Nanobody variants against an Aerococcaceae glutaredoxin

This site on a glutaredoxin from Aerococcaceae poses a mixed chemical problem: a binder must cover acidic side chains, which are costly to strip of water, alongside nonpolar patches of proline, alanine, leucine and phenylalanine. All structures and effects on binding described here come from computational prediction, and none is measured.

Target sequence: MKAILYYSDKCPDTPPFVEALKAQNIDYDSINIMASMKNLKEFLALRDQKEAFLPIKAAHQAGVPVLKWGDQFIFDLEELSDL

Starting nanobody: EVQLLESGGGEVQPGGSLRLSCAASGFTFSDYVMSWYRQAPGKQREWVSTITRSGETYYAESVKGRFTISRDNAKNTLYLQMSSLRAEDTAVYYCAATNRRYRSRSFLRVSKFRYWGQGTLVTVKP

Here is the predicted structure of the unmutated complex.
Amino acid sequence: MKAILYYSDKCPDTPPFVEALKAQNIDYDSINIMASMKNLKEFLALRDQKEAFLPIKAAHQAGVPVLKWGDQFIFDLEELSDL
Amino acid sequence: EVQLLESGGGEVQPGGSLRLSCAASGFTFSDYVMSWYRQAPGKQREWVSTITRSGETYYAESVKGRFTISRDNAKNTLYLQMSSLRAEDTAVYYCAATNRRYRSRSFLRVSKFRYWGQGTLVTVKP
């Protein structure tokens, strides 16, 4: 199963999250939401549709970095070791 | 009130060493993931290192092998041991504390806060 990392190159949380992904040997594709409108719209569709983002939106947060692993969404680097 | 107070910055020659400290108050230190960031003049703030609540450590490629992050939960203090310092390490160094977020199946309110210190200046002279 191929995981997808949605991230912003402007977010200070992205680099430590990526290093944790490397440390856990997780295979993933990256989508930089700042790189194109296509990427941003793809992310916003998930953010607007998926229940995992309800508290994110309530807190007025962007919701990146996030690893999509099947139907799971992982927002915290410490949770990556539990996969 | 949350406070993060960095200290230990100063001037050092290339190849030198410094140890930075970040004294934390106003929150339960052991519940936070702790990080160092730095900002050189005219540049964006960049990530340096992170230590998890369980003590796992991560480093930016530019500092691997030269910097060591550690924490002392009994003293509410975060450390950065810097060695083999280079001119490009000159920056204001910031301590940051990040609260826990939850997994996708939780409906707990997400309270993502990153608290920042005021910074301490490290200058590596040419």
């Amino acid at each position: 199963m191929k995981a997808i990392l949605y991230y912003s190159d402007k977010c200070p949380d992205t680099p430590p999250f990526v290093e944790a992904l490397k440390a856990q040997n997780i295979d993933y594709d990256s989508i930089n939401i700042m790189a194109s409108m296509k990427n941003l719209k793809e992310f916003l569709a998930l953010r607007d549709q998926k229940e995992a983002f309800l508290p994110i939106k309530a807190a007025h947060q962007a919701g990146v970095p996030v690893l999509k692993w099947g139907d799971q969404f992982i927002f915290d680097l410490e949770e990556l070791s539990d996969l | 009130e949350v406070q993060l107070l960095e200290s230990g910055g100063g001037e050092v020659q290339p190849g030198g060493s410094l140890r930075l400290s970040c004294a934390a108050s106003g929150f339960t230190f052991s519940d936070y993931v702790m990080s160092w960031y730095r900002q050189a003049p005219g540049k964006q703030r960049e990530w340096v290192s992170t230590i998890t609540r369980s003590g796992e450590t991560y480093y930016a490629e530019s500092v691997k092998g030269r910097f060591t992050i550690s924490r002392d939960n009994a003293k509410n203090t975060l450390y950065l041991q810097m060695s083999s310092l280079r001119a490009e390490d000159t920056a204001v160094y910031y301590c940051a504390a990040t609260n826990r977020r939850y997994r996708s199946r939780s409906f707990l309110r997400v309270s993502k806060f990153r608290y920042w210190g005021q910074g301490t200046l490290v200058t590596v002279k040419p």

Numbering is sequential along each chain, and residues belong to the nanobody unless marked as the target's. Initially, CDR2 meets target E78 and the helix bearing target E19, framework residues reach target P12, P15, P16 and E19, and CDR3 contacts scattered positions, including target D13. Each candidate is built from and compared with the current lead, beginning with the starting nanobody.

1. The swaps S54R and R100Y are together expected to enhance affinity greatly, and this candidate becomes the current lead. In CDR2, S54 only grazes target E78, whereas R54 forms salt bridges with target E78 and D82 and hydrogen bonds to target S81 and the E78 backbone. In CDR3, Y100 rests against target D76, which R100 hardly reaches. A long cation plausibly suits this acidic cluster, although neither swap is tested alone.

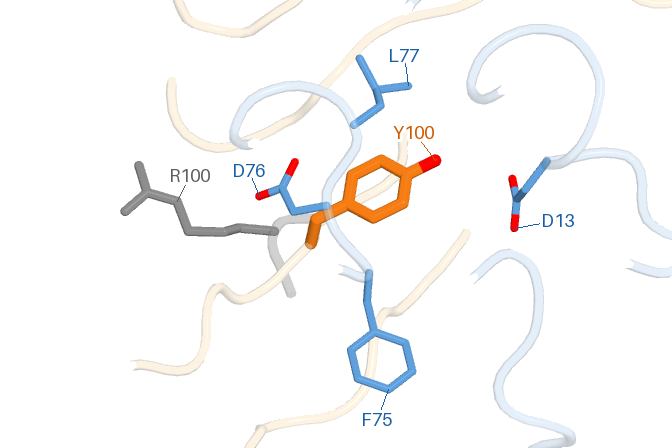
R100Y, with the old side chain in gray, the new one in orange, and target D13, F75, D76 and L77 in blue. Dashes in these pictures mark polar contacts in a single prediction; the text goes by what most predictions agree on, which may be fewer bonds.

2. With R101H and R103Y in CDR3, predicted binding is much weaker. R101 only brushes target D76 in the current lead, R103 has no stable partner, and neither replacement finds one. The nanobody adopts a different pose. Losing positive charge near an acidic surface may matter, but direct contacts do not explain the result.

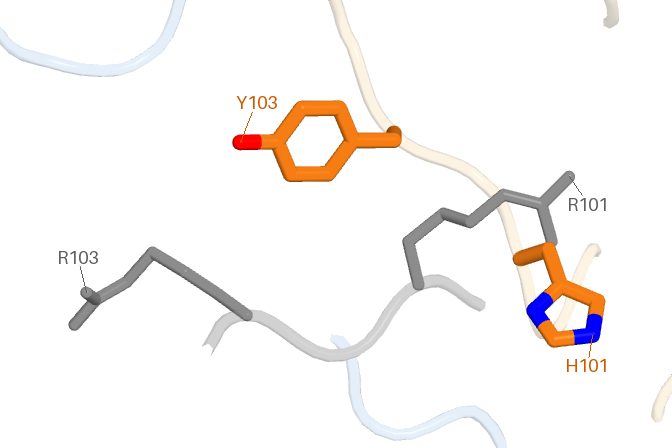
R101H and R103Y, with the old binder overlaid on the new pose.

3. The candidate carrying N99D and R109V is predicted to bind better and becomes the current lead. Neither CDR3 position holds a consistent target contact before or after. The pose shifts, bringing Y102 against target Q61, while K112 loses its salt bridge to target D13 and its hydrogen bonds to target Q61 and V64. The benefit may be indirect, perhaps arising from loop shape.

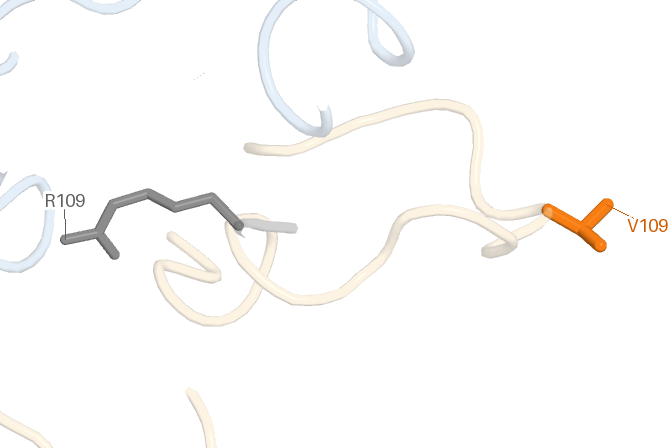
R109V, with the old binder overlaid on the new pose.

4. Combining R103S and F113E in CDR3 is predicted to be harmful. R103 lies against target F75 and pairs with target E79, and serine does neither. F113 rests on target Q61, which glutamate scarcely reaches. K112 regains contacts with target D13 and Q61 as the pose shifts, apparently without making up the loss.

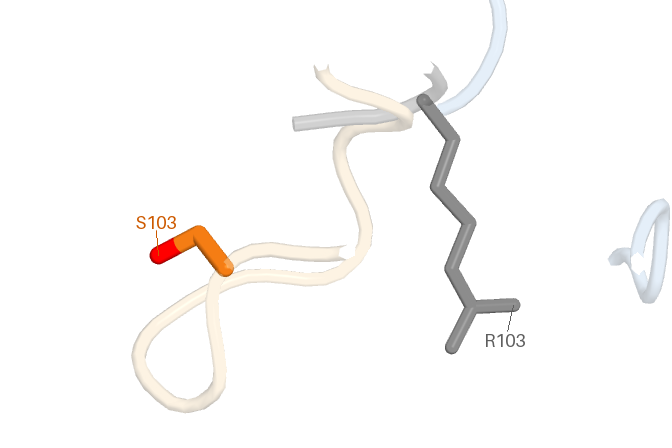
R103S, with the old binder superimposed on the new pose.

5. Swapping in Y58N and R105S sharply reduces predicted binding. In CDR2, Y58 spans target E19, A20, A23 and L77, while asparagine contacts only target E19, adding a hydrogen bond to its backbone. R54 also loses its bond to target S81. Since CDR3 residue R105 gives up just a marginal contact with target P55, lost ring packing seems the likelier cause.

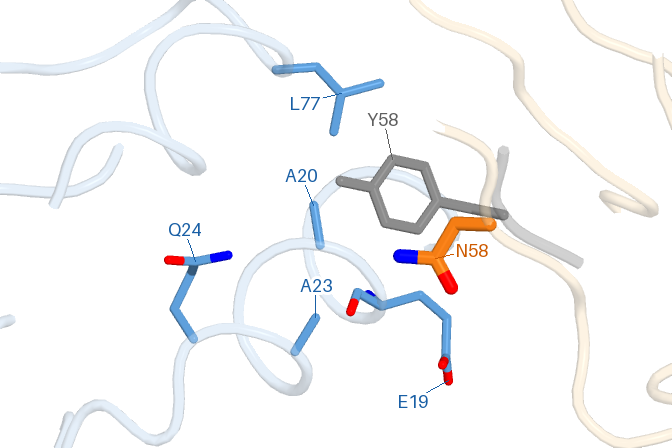
Y58N beside target E19, A20, A23, Q24 and L77.

6. The Y58F and F113H candidate is predicted to bind worse. F58 keeps most of the tyrosine's packing but loses target A23, and H113 only skims target Q61. In the shifted pose, K112 recovers contacts with target D13 and Q61 while Y100 and Y102, respectively, lose theirs. Both new side chains are rings, so aromatic character alone seems insufficient at one or both positions.

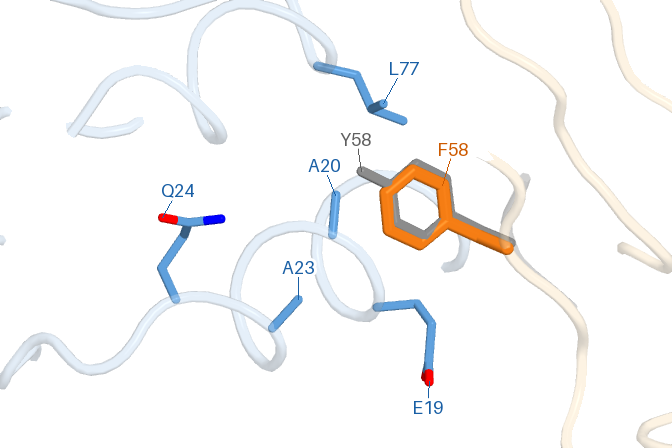
Y58F beside target E19, A20, A23, Q24 and L77.

7. Together, R53N and F113H are expected to reduce affinity severely. In the current lead, CDR2 residue R53 bridges target D76 and E78, and F113 meets target Q61. The candidate cannot be placed reliably, so its contacts are unknown. Neutral asparagine cannot form salt bridges, which may explain why it fares worse than the previous F113H candidate.

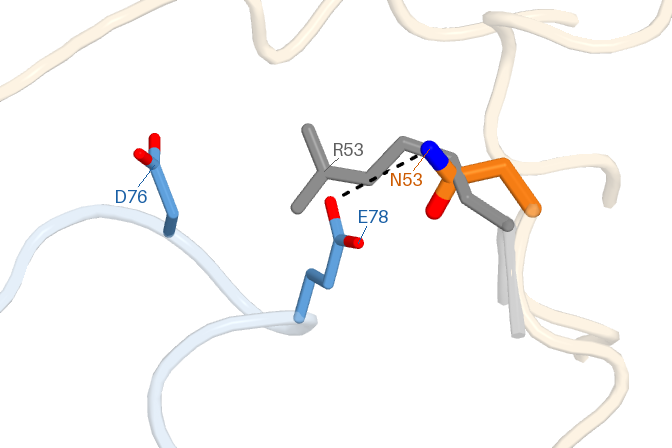
R53N with target D76 and E78.

8. Predicted binding with R54S and Y102S is greatly reduced. The swaps remove the arginine that engages target E78, S81 and D82 and the CDR3 ring that covers target I56 and Q61. No dependable pose emerges. Serine is probably too short for either role, although the two losses cannot be separated.

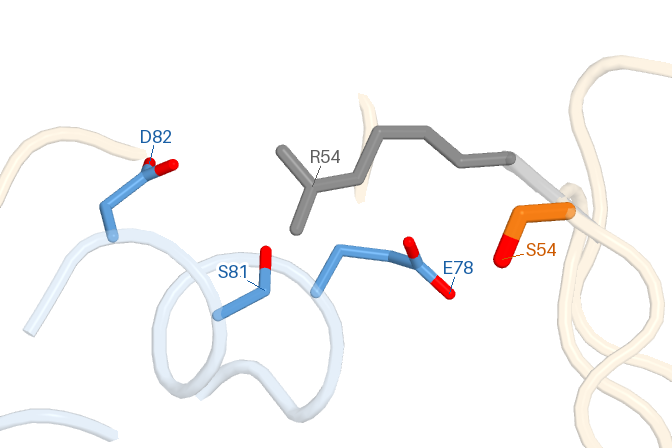
R54S with target E78, S81 and D82.

9. The CDR2 swaps T50N and T52V are predicted to be very harmful. Position 50 remains in only marginal contact near target P16, and V52 sits against target E78 as threonine does. Elsewhere, E56 loses a hydrogen bond to target S81, and E61 approaches the like-charged target E19. These modest changes do not readily explain so large an effect.

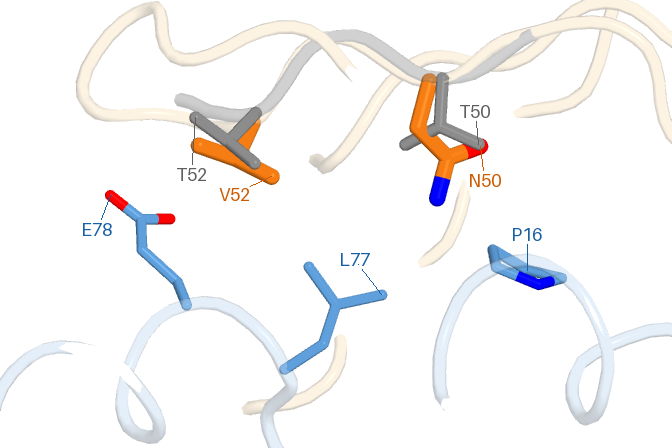
T52V and T50N near target P16, L77 and E78.

10. A candidate with T50W and R54Y is predicted to bind far worse. T50 hardly meets target P16, whereas R54 is closely engaged with target E78, S81 and D82. No trustworthy arrangement is obtained for the replacements. Tyrosine lacks the charge for those salt bridges, and tryptophan may also crowd the interface.

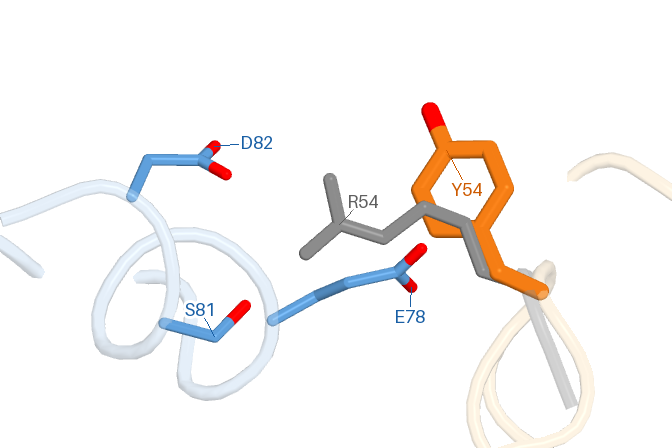
R54Y, with the variant overlaid on the earlier design's pose, beside target E78, S81 and D82.

11. R53S and R103L leave predicted binding much weaker. The original arginines pair with target D76, E78 and E79, and R103 also leans on target F75. Leucine could in principle retain nonpolar packing, but the candidate's position is too uncertain to tell. Removing two cations from this acidic stretch is a plausible cause.

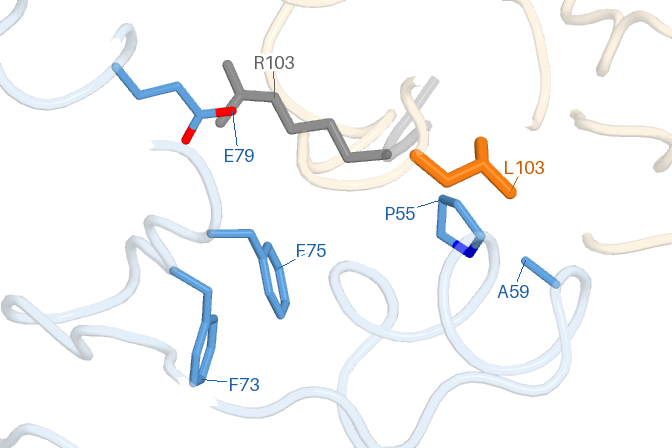
R103L among target P55, A59, F73, F75 and E79.

12. The CDR3 swaps Y100R and V110E are predicted to be helpful, and both pass into the current lead. Y100 hydrogen bonds to target D13 and lies against target D76 and L77. The restored arginine forms a salt bridge with target D13, hydrogen bonds to the backbone of target V64, P65 and F75, and packs against target F75 and D76. R101 and Y102 also gain packing, although D99 now sits near the like charge of target D76. Position 110 has no regular partner in either form, so R100 probably contributes more. It lacks this network in the starting nanobody, suggesting that its value depends on the surrounding residues and pose.

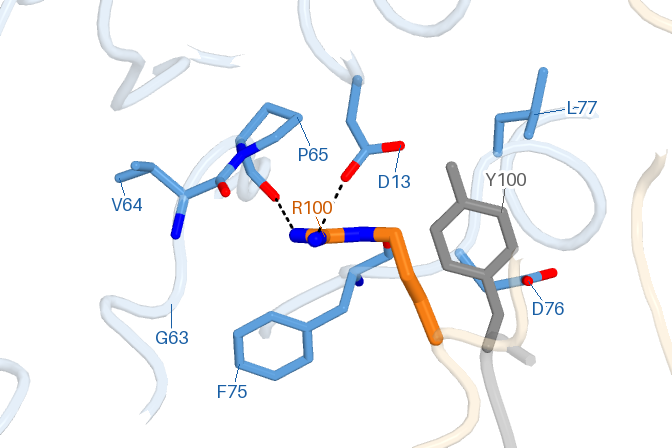
Y100R among target D13, V64, P65, F75 and D76.

13. Introducing R100Y and R114K is expected to reduce affinity substantially. In CDR3, K114 preserves the salt bridge to target D13, but Y100 trades the arginine's network for glancing contacts with target I56, Q61, F75 and D76. This supports the inference that, in this setting, the site favors arginine's charge and multiple hydrogen bond donors.

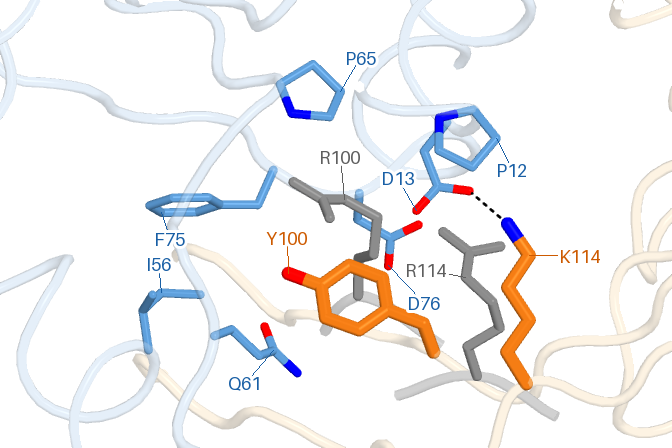
R100Y and R114K near target P12, D13, I56, Q61, F75 and D76.

14. With R53S and F113T, the nanobody is predicted to bind much worse. S53 hydrogen bonds to target E78 but cannot keep the salt bridges to target D76 and E78, and T113 loses the packing against target Q61. As the pose shifts, R54 loses its bridge to target E78, and R100 switches from target D13 to E78. Hydrogen bonding appears to be a poor substitute for charge here.

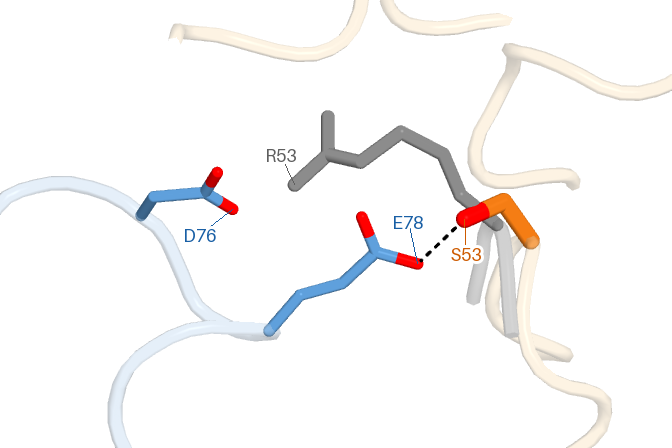
R53S with target D76 and E78.

15. The pairing of R53K with F113V is predicted to be strongly harmful. R53's bridges to target D76 and E78 and F113's contact with target Q61 cannot be compared with new contacts, because the candidate has no reliable pose. Lysine retains the charge, so the cause may be the loss of arginine's broad guanidinium group, of the phenyl ring, or of both.

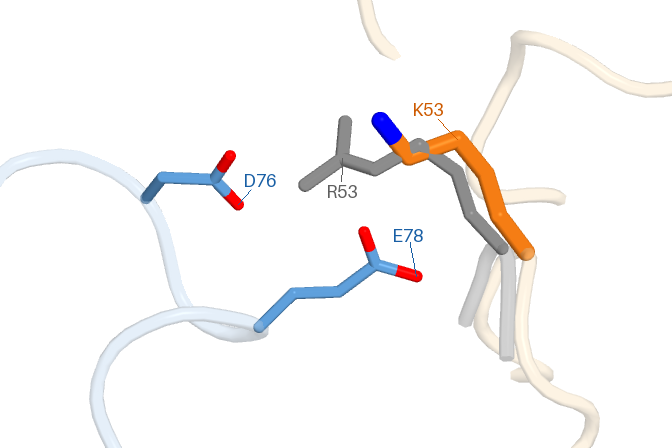
R53K with target D76 and E78.

16. For Y58V with R114M, predicted binding is reduced. Valine retains only target A20 from the patch that tyrosine covers. M114 settles against target P12 but gives up the salt bridge to target D13. F107 gains packing on target L54, while E61 nears the like-charged target E19. The new nonpolar contacts apparently fail to offset the losses.

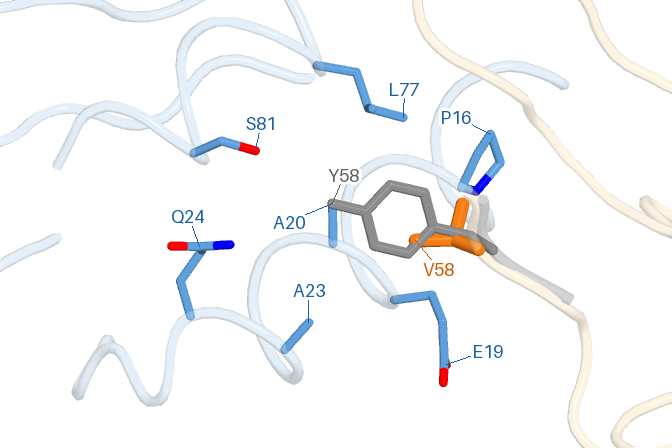
Y58V near target P16, E19, A20, A23 and L77.

17. The candidate bearing R54H and R103Y is predicted to bind far worse. Histidine hydrogen bonds to target E78 without the arginine's salt bridges to target E78 and D82. Y103 lies against target F75 instead of pairing with target E79. The pose shifts, and the bridges from R53 to target D76 and from R100 to target D13 also break, suggesting that these charge pairs support one another.

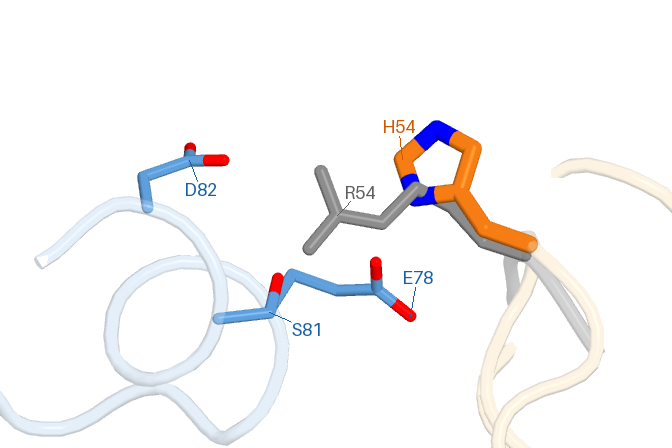
R54H with target E78, S81 and D82.

The best design overall is candidate 12, which has a confidently modelled interface and is predicted to bind far better than the starting nanobody. It carries S54R, N99D, R109V and V110E, with position 100 back at its original arginine.

Final sequence: EVQLLESGGGEVQPGGSLRLSCAASGFTFSDYVMSWYRQAPGKQREWVSTITRRGETYYAESVKGRFTISRDNAKNTLYLQMSSLRAEDTAVYYCAATDRRYRSRSFLVESKFRYWGQGTLVTVKP

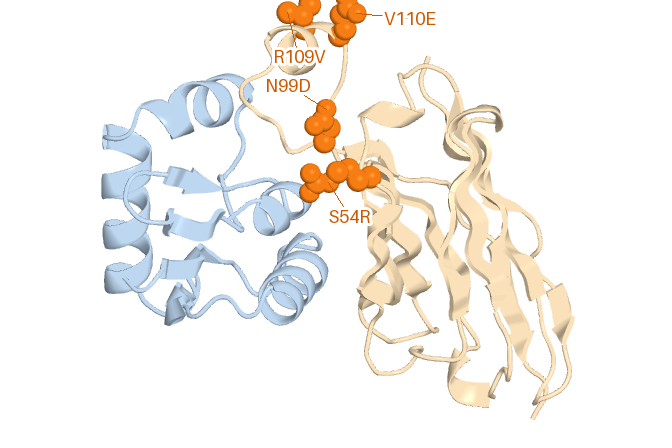
The final complex, with the target in pale blue, the binder in pale orange, and side chains that differ from the start as orange spheres.

The predictions favor arginines placed directly against this target's acidic residues. In CDR2, R53 and R54 share target E78 and extend to target D76 and D82, respectively. In CDR3, R100 links target D13 to nearby target backbone, R114 also meets target D13, and R103 pairs with target E79. Placement seems to matter more than net charge, since candidate 3 improves predicted binding while making two noncontacting positions more negative.

Around these charges, the predictions favor aromatic packing: tyrosine at 58 across target E19, A20, A23 and L77, phenylalanine at 113 against target Q61, and Y102 over target P55, I56 and F75. Framework residues Y37, W47 and W116 cover target P12, P15 and P16, although no swap tests them.

Predicted binding suffers in candidates that replace the salt-bridging arginines, even with lysine or a neutral hydrogen bond donor, trim the rings at 58, 102 or 113, or alter T50 and T52. Because every candidate carries two swaps, these preferences are inferences, best supported where several candidates agree, as at positions 53, 54 and 58.